# Design review: a minibinder for rubredoxin-NAD(+) reductase

The target was rubredoxin-NAD(+) reductase from Pseudomonadota.

Target sequence: MNLVIIGTGMAGYTLAREVRKKDPLARITLITRDNGDSYSKPMLSNALAVGKSPEQLILSPAAKMAAQYDLQVLVQTQVTGIDRDRQQVLTDQGPVDYDQLVLAWGAEQLHLPTAGDGADQVVRVNQIHDYQLFRERLAKADRVAIIGPGLIGCEFANDLLHADKQVTVIGPDPWPLASLLPETAGRFVEQKLTAAGVQWQLGQTVARIDQAKAGFTLTLSDDQHLEVDLVLSAVGLRPNVDLASAAGLTVSRGIVVNPLGQTDDPRISALGDCAQYGERWLPYIMPIMHAARALAATLTGTPTDIVFPLMPVAVKTPAVPISLVPAPPGARWSFIEQDEGLVGRAKLDERTVGFVLLGPQTLRQSLVKELS

Starting binder sequence: MIDFDDEDDVEELTDAIIRAGRRNLFPDFSEDDFDDDTIDDVEFVYDMFDPEEQSKEDIAENIYFILFLNRI

Folding the sequences together gives this model.
């Protein structure tokens, strides 16, 4: 089998390993536009708290991964298209033939248009190179604005406090993590992060970013001005679907796959942050491990459905640690303050169908068992 | 260096991962967070490191963040 995988993130390398375990003779080629190094992506928003430099987040160079698992890793290679009739990946280094193709190229930062002559200097962190740039600029900054009070924005806000930065988080949301947390829980998180030193501009958007003598002037949607030295955008991720859509594959929020991880082309599969498993987009690490094992079995001749266990979402905010399972619409929330934390349960018909656990995490496993 | 065929080596790494989880968000982190496939995943991530350049505790902490902390 000639297997081509586009992407060298966790999804790409995990799949390559799982296939190699089952098929020692498969030709496995990975394609990436960067250097293909593996790194600790989950640590990017926590590296200051744990005292790591960007270099210390790099785990293994692409050449080592290639030797370990008998892979061909095409680095510094931009994919420009997919020719389904010829079964070729089109690249700036020439075409690459495949018997089976797996799309594992992840998601991209959502880009919101912003006016002003400083807007093109906003930092976005999705991969190690972005983080290296961020740390270089952070070394010269005292006042940092973070656009986006979501999961990633709150994690970066808390992490920057470990470097004694003045942090302001800005967004249209009425409370932090509003897409994941009901109001009572969101207000609790806001209070705890405020007590830790985070400043907020909620209910606001950034209308323009202008270069100033020292740093930037942000003009907010209510015409307030904010002077900062560095702007980090953490407004969310969007699955990268453009090349799949251009190839005529079915896309929605992500690249739509069946229970076997296959697109509507039987020779093309997808996994990781670019994939949409039925109606679910799961931009987390644990789904990748489950999907890779099942897809490797399918690719090596044993059709195996991808099954996801219950996986609580964690938010790495040491000032207020968070674990949660989102509730379906219509569930009724109740809350108990306990041990300087908050326990929220969502119920449908007396059954717990979701939870939020804020602060002490000692109830995490028992709450998971309530949902089982 | 961990020999994944040596039960004592696997237990030692597992204990280090559990300690890392307990100090990084989940004080109830334990062997209950490991299933049959987890050790294979741990071996995969461990193979990404150079144990000559990184301590077992550093490797275990990265394994915890990569495999056990379900986030972006």
């Amino acid at each position: 089998m000639n297997l081509v995988i586009i992407g060298t993130g966790m999804a790409g390398y995990t799949l390559a390993r799982e296939v190699r375990k089952k098929d020692p003779l498969a030709r496995i080629t990975l394609i990436t536009r960067d250097n293909g190094d593996s790194y600790s992506k989950p640590m990017l928003s926590n590296a200051l708290a744990v005292g790591k430099s960007p270099e210390q987040l790099i785990l293994s160079p692409a050449a080592k991964m290639a030797a370990q698992y008998d892979l061909q890793v095409l680095v510094q290679t931009q994919v420009t298209g997919i020719d389904r009739d010829r079964q070729q990946v089109l690249t700036d280094q020439g075409p690459v033939d495949y018997d089976q193709l797996v799309l594992a190229w992840g998601a991209e930062q959502l880009h919101l248009p912003t006016a002003g002559d400083g807007a093109d200097q906003v930092v976005r962190v999705n991969q190690i190179h972005d983080y290296q740039l961020f740390r270089e600029r952070l070394a010269k900054a005292d006042r940092v604005a973070i656009i986006g009070p979501g999961l990633i924005g709150c994690e970066f806000a808390n992490d920057l406090l470990h470097a004694d930065k003045q942090v302001t988080v800005i967004g249209p949301d009425p409370w932090p993590l509003a897409s994941l947390l009901p109001e009572t829980a969101g207000r609790f998180v806001e209070q705890k992060l405020t007590a830790a030193g985070v400043q907020w501009q909620l209910g606001q958007t950034v209308a323009r970013i202008d270069q100033a003598k020292a740093g930037f002037t942000l003009t907010l949607s209510d015409d307030q001005h904010l002077e900062v030295d560095l702007v980090l955008s953490a407004v969310g991720l969007r699955p990268n679907v453009d090349l799949a859509s251009a190839a005529g594959l079915t896309v929605s929020r992500g690249i739509v796959v069946n229970p076997l991880g296959q697109t509507d082309d039987p020779r093309i599969s997808a996994l990781g942050d670019c994939a949409q498993y039925g109606e679910r987009w799961l931009p987390y690490i644990m789904p990748i491990m489950h999907a890779a094992r099942a897809l490797a079995a399918t690719l090596t001749g044993t059709p195996t459905d991808i099954v996801f266990p219950l996986m609580p979402v964690a938010v790495k905010t040491p000032a207020v640690p968070i674990s949660l399972v989102p509730a379906p619409p219509g569930a009724r929330w109740s809350f108990i303050e306990q041990d300087e934390g908050l326990v929220g349960r969502a119920k449908l018909d007396e059954r717990t169908v979701g939870f939020v656990l804020l602060g002490p995490q000692t109830l995490r496993q028992s709450l998971v068992k309530e949902l089982s | 260096m961990i020999d994944f065929d040596d039960e004592d080596d696997v237990e030692e790494l597992t204990d280090a991962i559990i300690r890392a989880g307990r100090r990084n968000l989940f004080p109830d982190f334990s062997e209950d967070d490991f299933d049959d496939d987890t050790i294979d995943d741990v071996e995969f991530v461990y193979d990404m490191f150079d144990p000559e350049e990184q301590s077992k505790e550093d490797i275990a902490e990265n394994i915890y963040f990569i495999l056990f902390l379900n986030r972006i």

All structures and effects on binding were computed with a model, not measured.

## The binder's third helix and the loops

Round 1 combined Phe65Tyr and Arg71Glu in the binder and was predicted to be beneficial. In the third helix, Tyr65 kept the ring's contacts with target Met43, Asn46 and Lys316, reached Pro42 and added a hydrogen bond to Asn46. In the C-terminal loop, Arg71 had formed a salt bridge with target Glu155 while lying near the positive Lys316. Glu71 reversed this, pairing with Lys316 and lying near the negative Glu155. Either replacement could have supplied the gain, and both entered the working design.

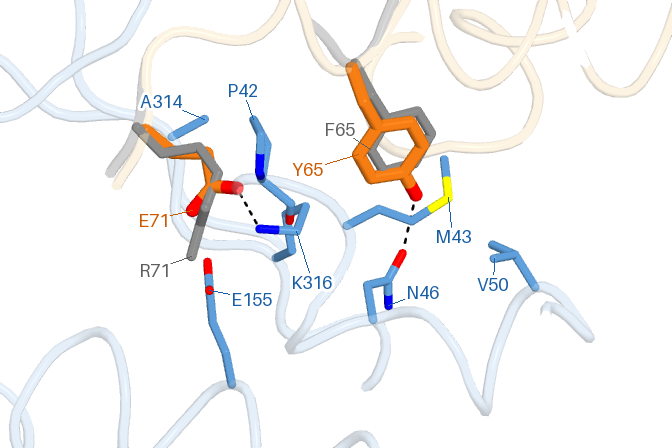
Arg71Glu and Phe65Tyr near target Asn46, Glu155 and Lys316, with old side chains gray, new ones orange and target residues blue. The close-ups each come from a single predicted structure, whose polar contacts are dashed; the discussion ignores those that don't recur across predictions.

Round 2 tried Phe26Tyr with Glu71Arg, and the binder was predicted to bind worse. Loop residue Tyr26 stayed against target Gln361 and Arg364 and added a hydrogen bond to Ser323. Arg71 recovered the salt bridge to target Glu155 but gave up the one to Lys316. This suggested that Lys316 was the more useful partner, although the tyrosine may also have contributed. Neither replacement was kept.

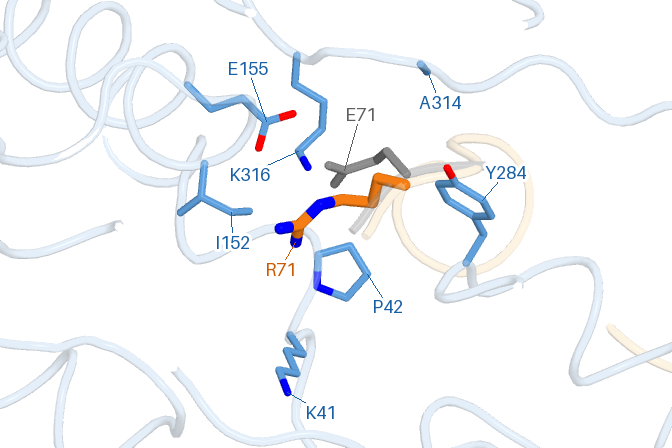
Glu71Arg among target Pro42, Glu155 and Lys316.

With Leu67Val alone, round 3 was predicted to bind far more tightly. This third-helix position exchanged contact with target Met289 for Met286, and the binder shifted on the target. Binder Asp41 reached target Met286, Phe44 reached target Glu18, and Asp28 reached target Thr362, while salt bridges to target Arg293 and Arg364 disappeared. The shorter side chain plausibly let the whole binder settle into a better fit. Val67 joined the working design.

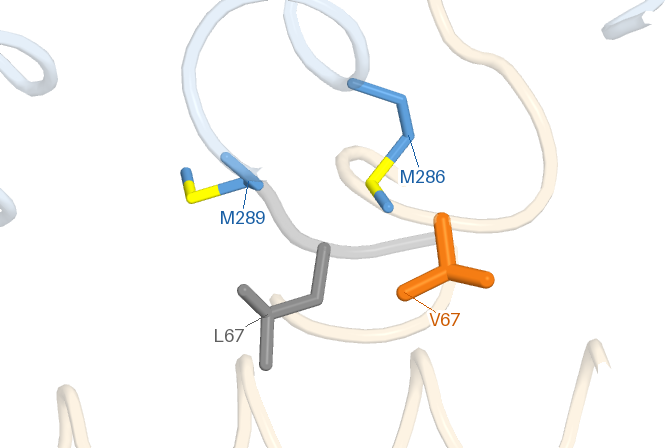
Leu67Val beside target Met286 and Met289.

## Along the binder's helices

Round 4 introduced Glu53Lys and Glu61Lys, which together were predicted to be strongly deleterious. Glu53, in a loop, had formed a salt bridge with target Lys64, and Glu61, in the third helix, had paired with target Lys52 while resting against Met43. Lys53 found no stable partner, Lys61 only grazed target Val50, and the binder moved. Placing positive charges opposite target lysines was the likely cause, and the glutamates were retained.

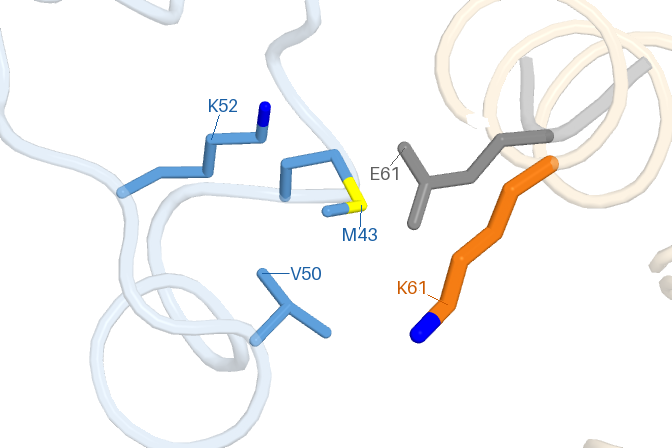
Glu61Lys near target Met43, Val50 and Lys52.

In round 5, Met48Glu made the binder less likely to bind, by the model. The second-helix methionine had lain against target Met10, whereas the glutamate formed a hydrogen bond with target Thr14 and a salt bridge with Arg17. These bonds apparently did not repay the lost nonpolar contact and the cost of drawing a charge out of water. Met48 stayed.

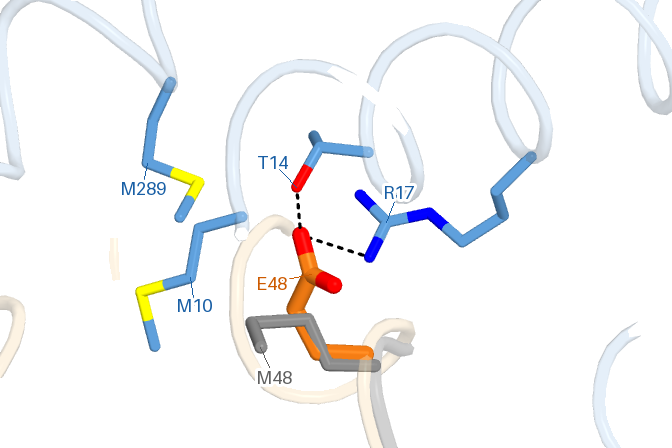
Met48Glu with target Met10, Thr14, Arg17 and Met289.

Round 6 paired Asn24Asp with Leu69Val and was predicted to bind better. Position 24, in the first helix, only brushed the target before and after. Like the leucine, Val69 in the third helix lay against target Ala314 and Lys316 and shared a backbone hydrogen bond with Ala314. Nearby, binder Tyr65 traded target Pro42 for Val50, and binder Ile72 left target Ile152 and Leu237. These contacts did not clearly explain the gain. Both replacements were carried forward.

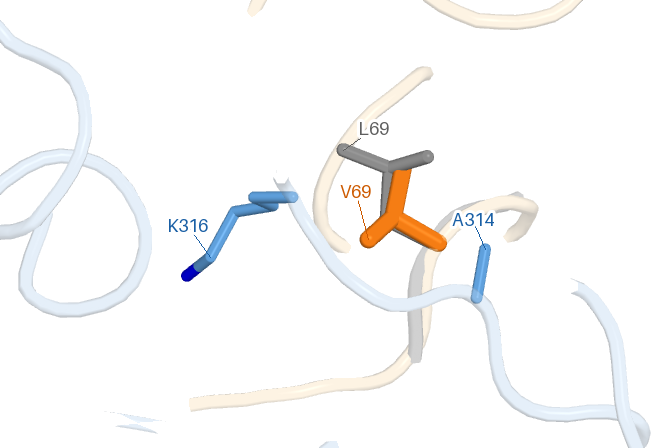
Leu69Val beside target Ala314 and Lys316.

Asp47Trp and Asn62His, in round 7, gave a design predicted to bind much more weakly. Asp47, in the second helix, had formed a salt bridge with target Lys21, whereas Trp47 made backbone hydrogen bonds to target Arg17 and Tyr69. His62, in the third helix, preserved the hydrogen bond to target Ser40 and added contact with Leu59. The lost charge pair or the extra bulk at either site could have been responsible. Both were dropped.

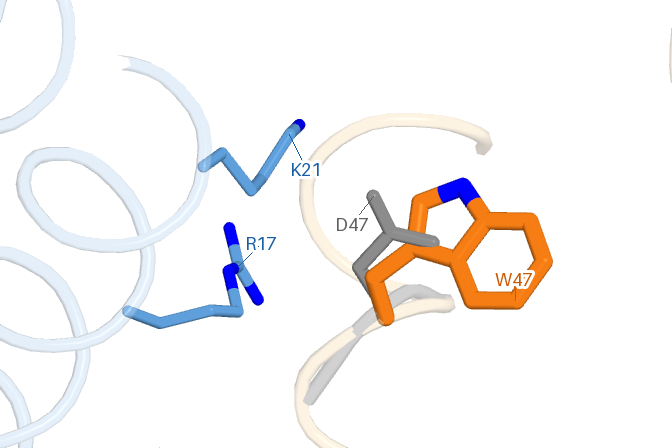
Asp47Trp near target Arg17 and Lys21.

## The binder's C-terminal loop

Round 8 made the single replacement Asn70Asp, predicted to be highly deleterious. Asn70 had hydrogen-bonded to the target backbone at Ile285, Met286 and Pro312. Asp70 still bonded to Ile285 and Met286, but lost the Pro312 bond and the backbone-to-backbone link with Ile285. An asparagine side chain can donate a hydrogen bond to a backbone carbonyl and a charged aspartate cannot, which probably explained the large effect of so similar a shape. Asn70 was retained.

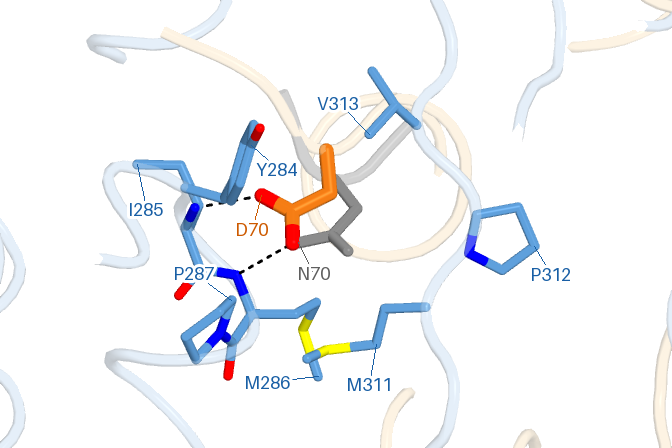
Asn70Asp among target Tyr284, Ile285, Met286 and Pro312.

Ile72Leu, in round 9, was predicted to be neutral. Both isomers rested against target Lys41. Leu72 added a backbone hydrogen bond to target Lys316, while binder Tyr65 lost touch with target Val50. The terminal position seemed to tolerate either shape, and the working design kept isoleucine.

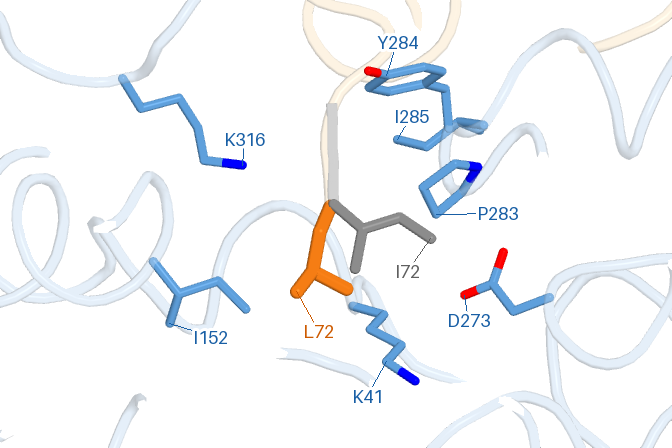
Ile72Leu with target Lys41, Tyr284 and Lys316.

## The loops between the binder's helices

Round 10 brought Asp28Asn and Gln54Leu, and the binder was predicted to bind about as well as before. Position 28 touched target Thr362 with or without its charge. Position 54 exchanged a hydrogen bond to the backbone of target Leu59 for nonpolar contact with the same residue, possibly an even trade. Neither was adopted.

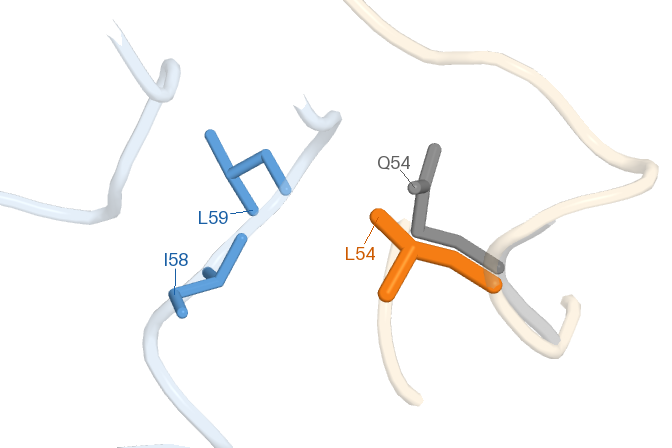
Gln54Leu beside target Ile58 and Leu59.

For Glu53Val in round 11, the prediction was also neutral. Valine gave up the salt bridge to target Lys64 and barely reached that residue, so the pairing appeared dispensable. In hindsight, this pointed toward Glu61Lys in round 4, although a lysine at binder position 53 could have carried its own penalty. Glu53 stayed.

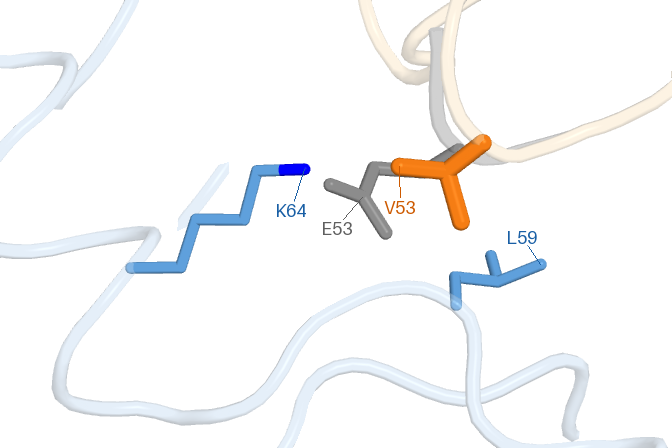
Glu53Val near target Leu59 and Lys64.

## Around target Lys316

Round 12 tested Glu71Val, which was predicted to bind more weakly. Glu71 had contacted target Leu151 and Val313 and formed the salt bridge with Lys316. Val71 lay against target Pro42 and Lys316 and made a backbone hydrogen bond with Ile285, but offered no charge. As in round 2, the result was consistent with the Lys316 pairing being worth the closeness to target Glu155. The glutamate was kept.

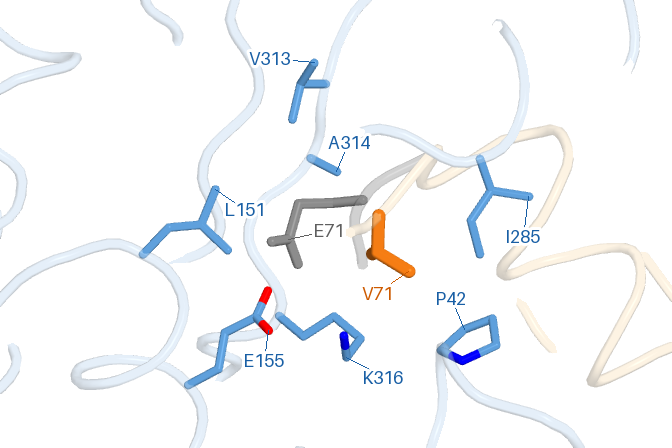
Glu71Val among target Pro42, Leu151, Glu155, Val313 and Lys316.

Round 13 combined Val67Leu with Glu71Ser, leaving the binder far less likely to bind, by the model. Leu67 only skimmed target Met286 and Met289, and Ser71 replaced the salt bridge to target Lys316 with a hydrogen bond. The binder shifted, rearranging the contacts of its residues 25 to 28 around target Pro318, Gln361 and Thr362. Rounds 3 and 12 suggested that both replacements contributed, and neither was kept.

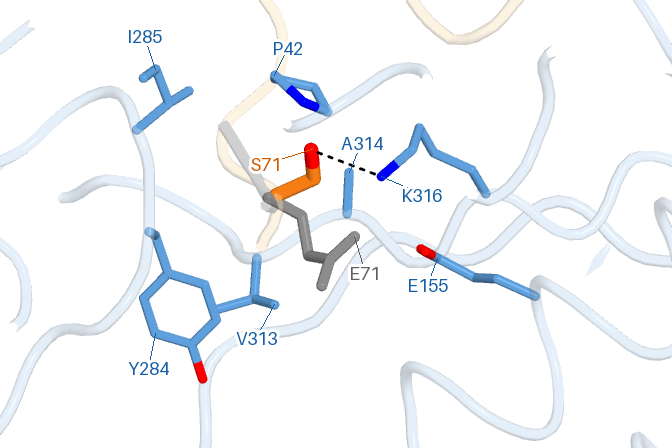
Glu71Ser near target Glu155, Ile285 and Lys316.

## The interface as a whole

The best design was the working design from round 6, carrying Asn24Asp, Phe65Tyr, Leu67Val, Leu69Val and Arg71Glu. It was predicted to bind far better than the starting binder, with a confidently modelled interface.

Final binder sequence: MIDFDDEDDVEELTDAIIRAGRRDLFPDFSEDDFDDDTIDDVEFVYDMFDPEEQSKEDIAENIYYIVFVNEI

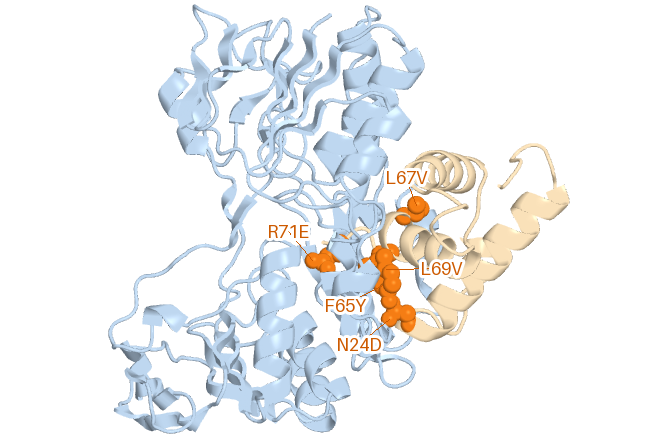
The final complex, with the target pale blue, the binder pale orange and side chains that differ from the start as orange spheres.

The predictions favored an interface carried by the binder's third helix and C-terminal loop, with support from the second helix. The clearest preferences were a small nonpolar valine at 67 near target Met286, a neutral amide at 70 to bond with the target backbone, an acid at 71 facing target Lys316, and methionine at 48 against target Met10. Support for binder Tyr65, Val69 and Asp24 came only from paired replacements, as did the case for keeping Phe26, Asn62 and the acids at 47 and 61, opposite target Lys21 and Lys52.

Binder positions 28, 53, 54 and 72 appeared to tolerate some change. The predictions argued against leucine at 67, acids at 48 or 70, removing the acid at 71, lysines at 53 and 61 together, and bulky rings at 47 and 62 together.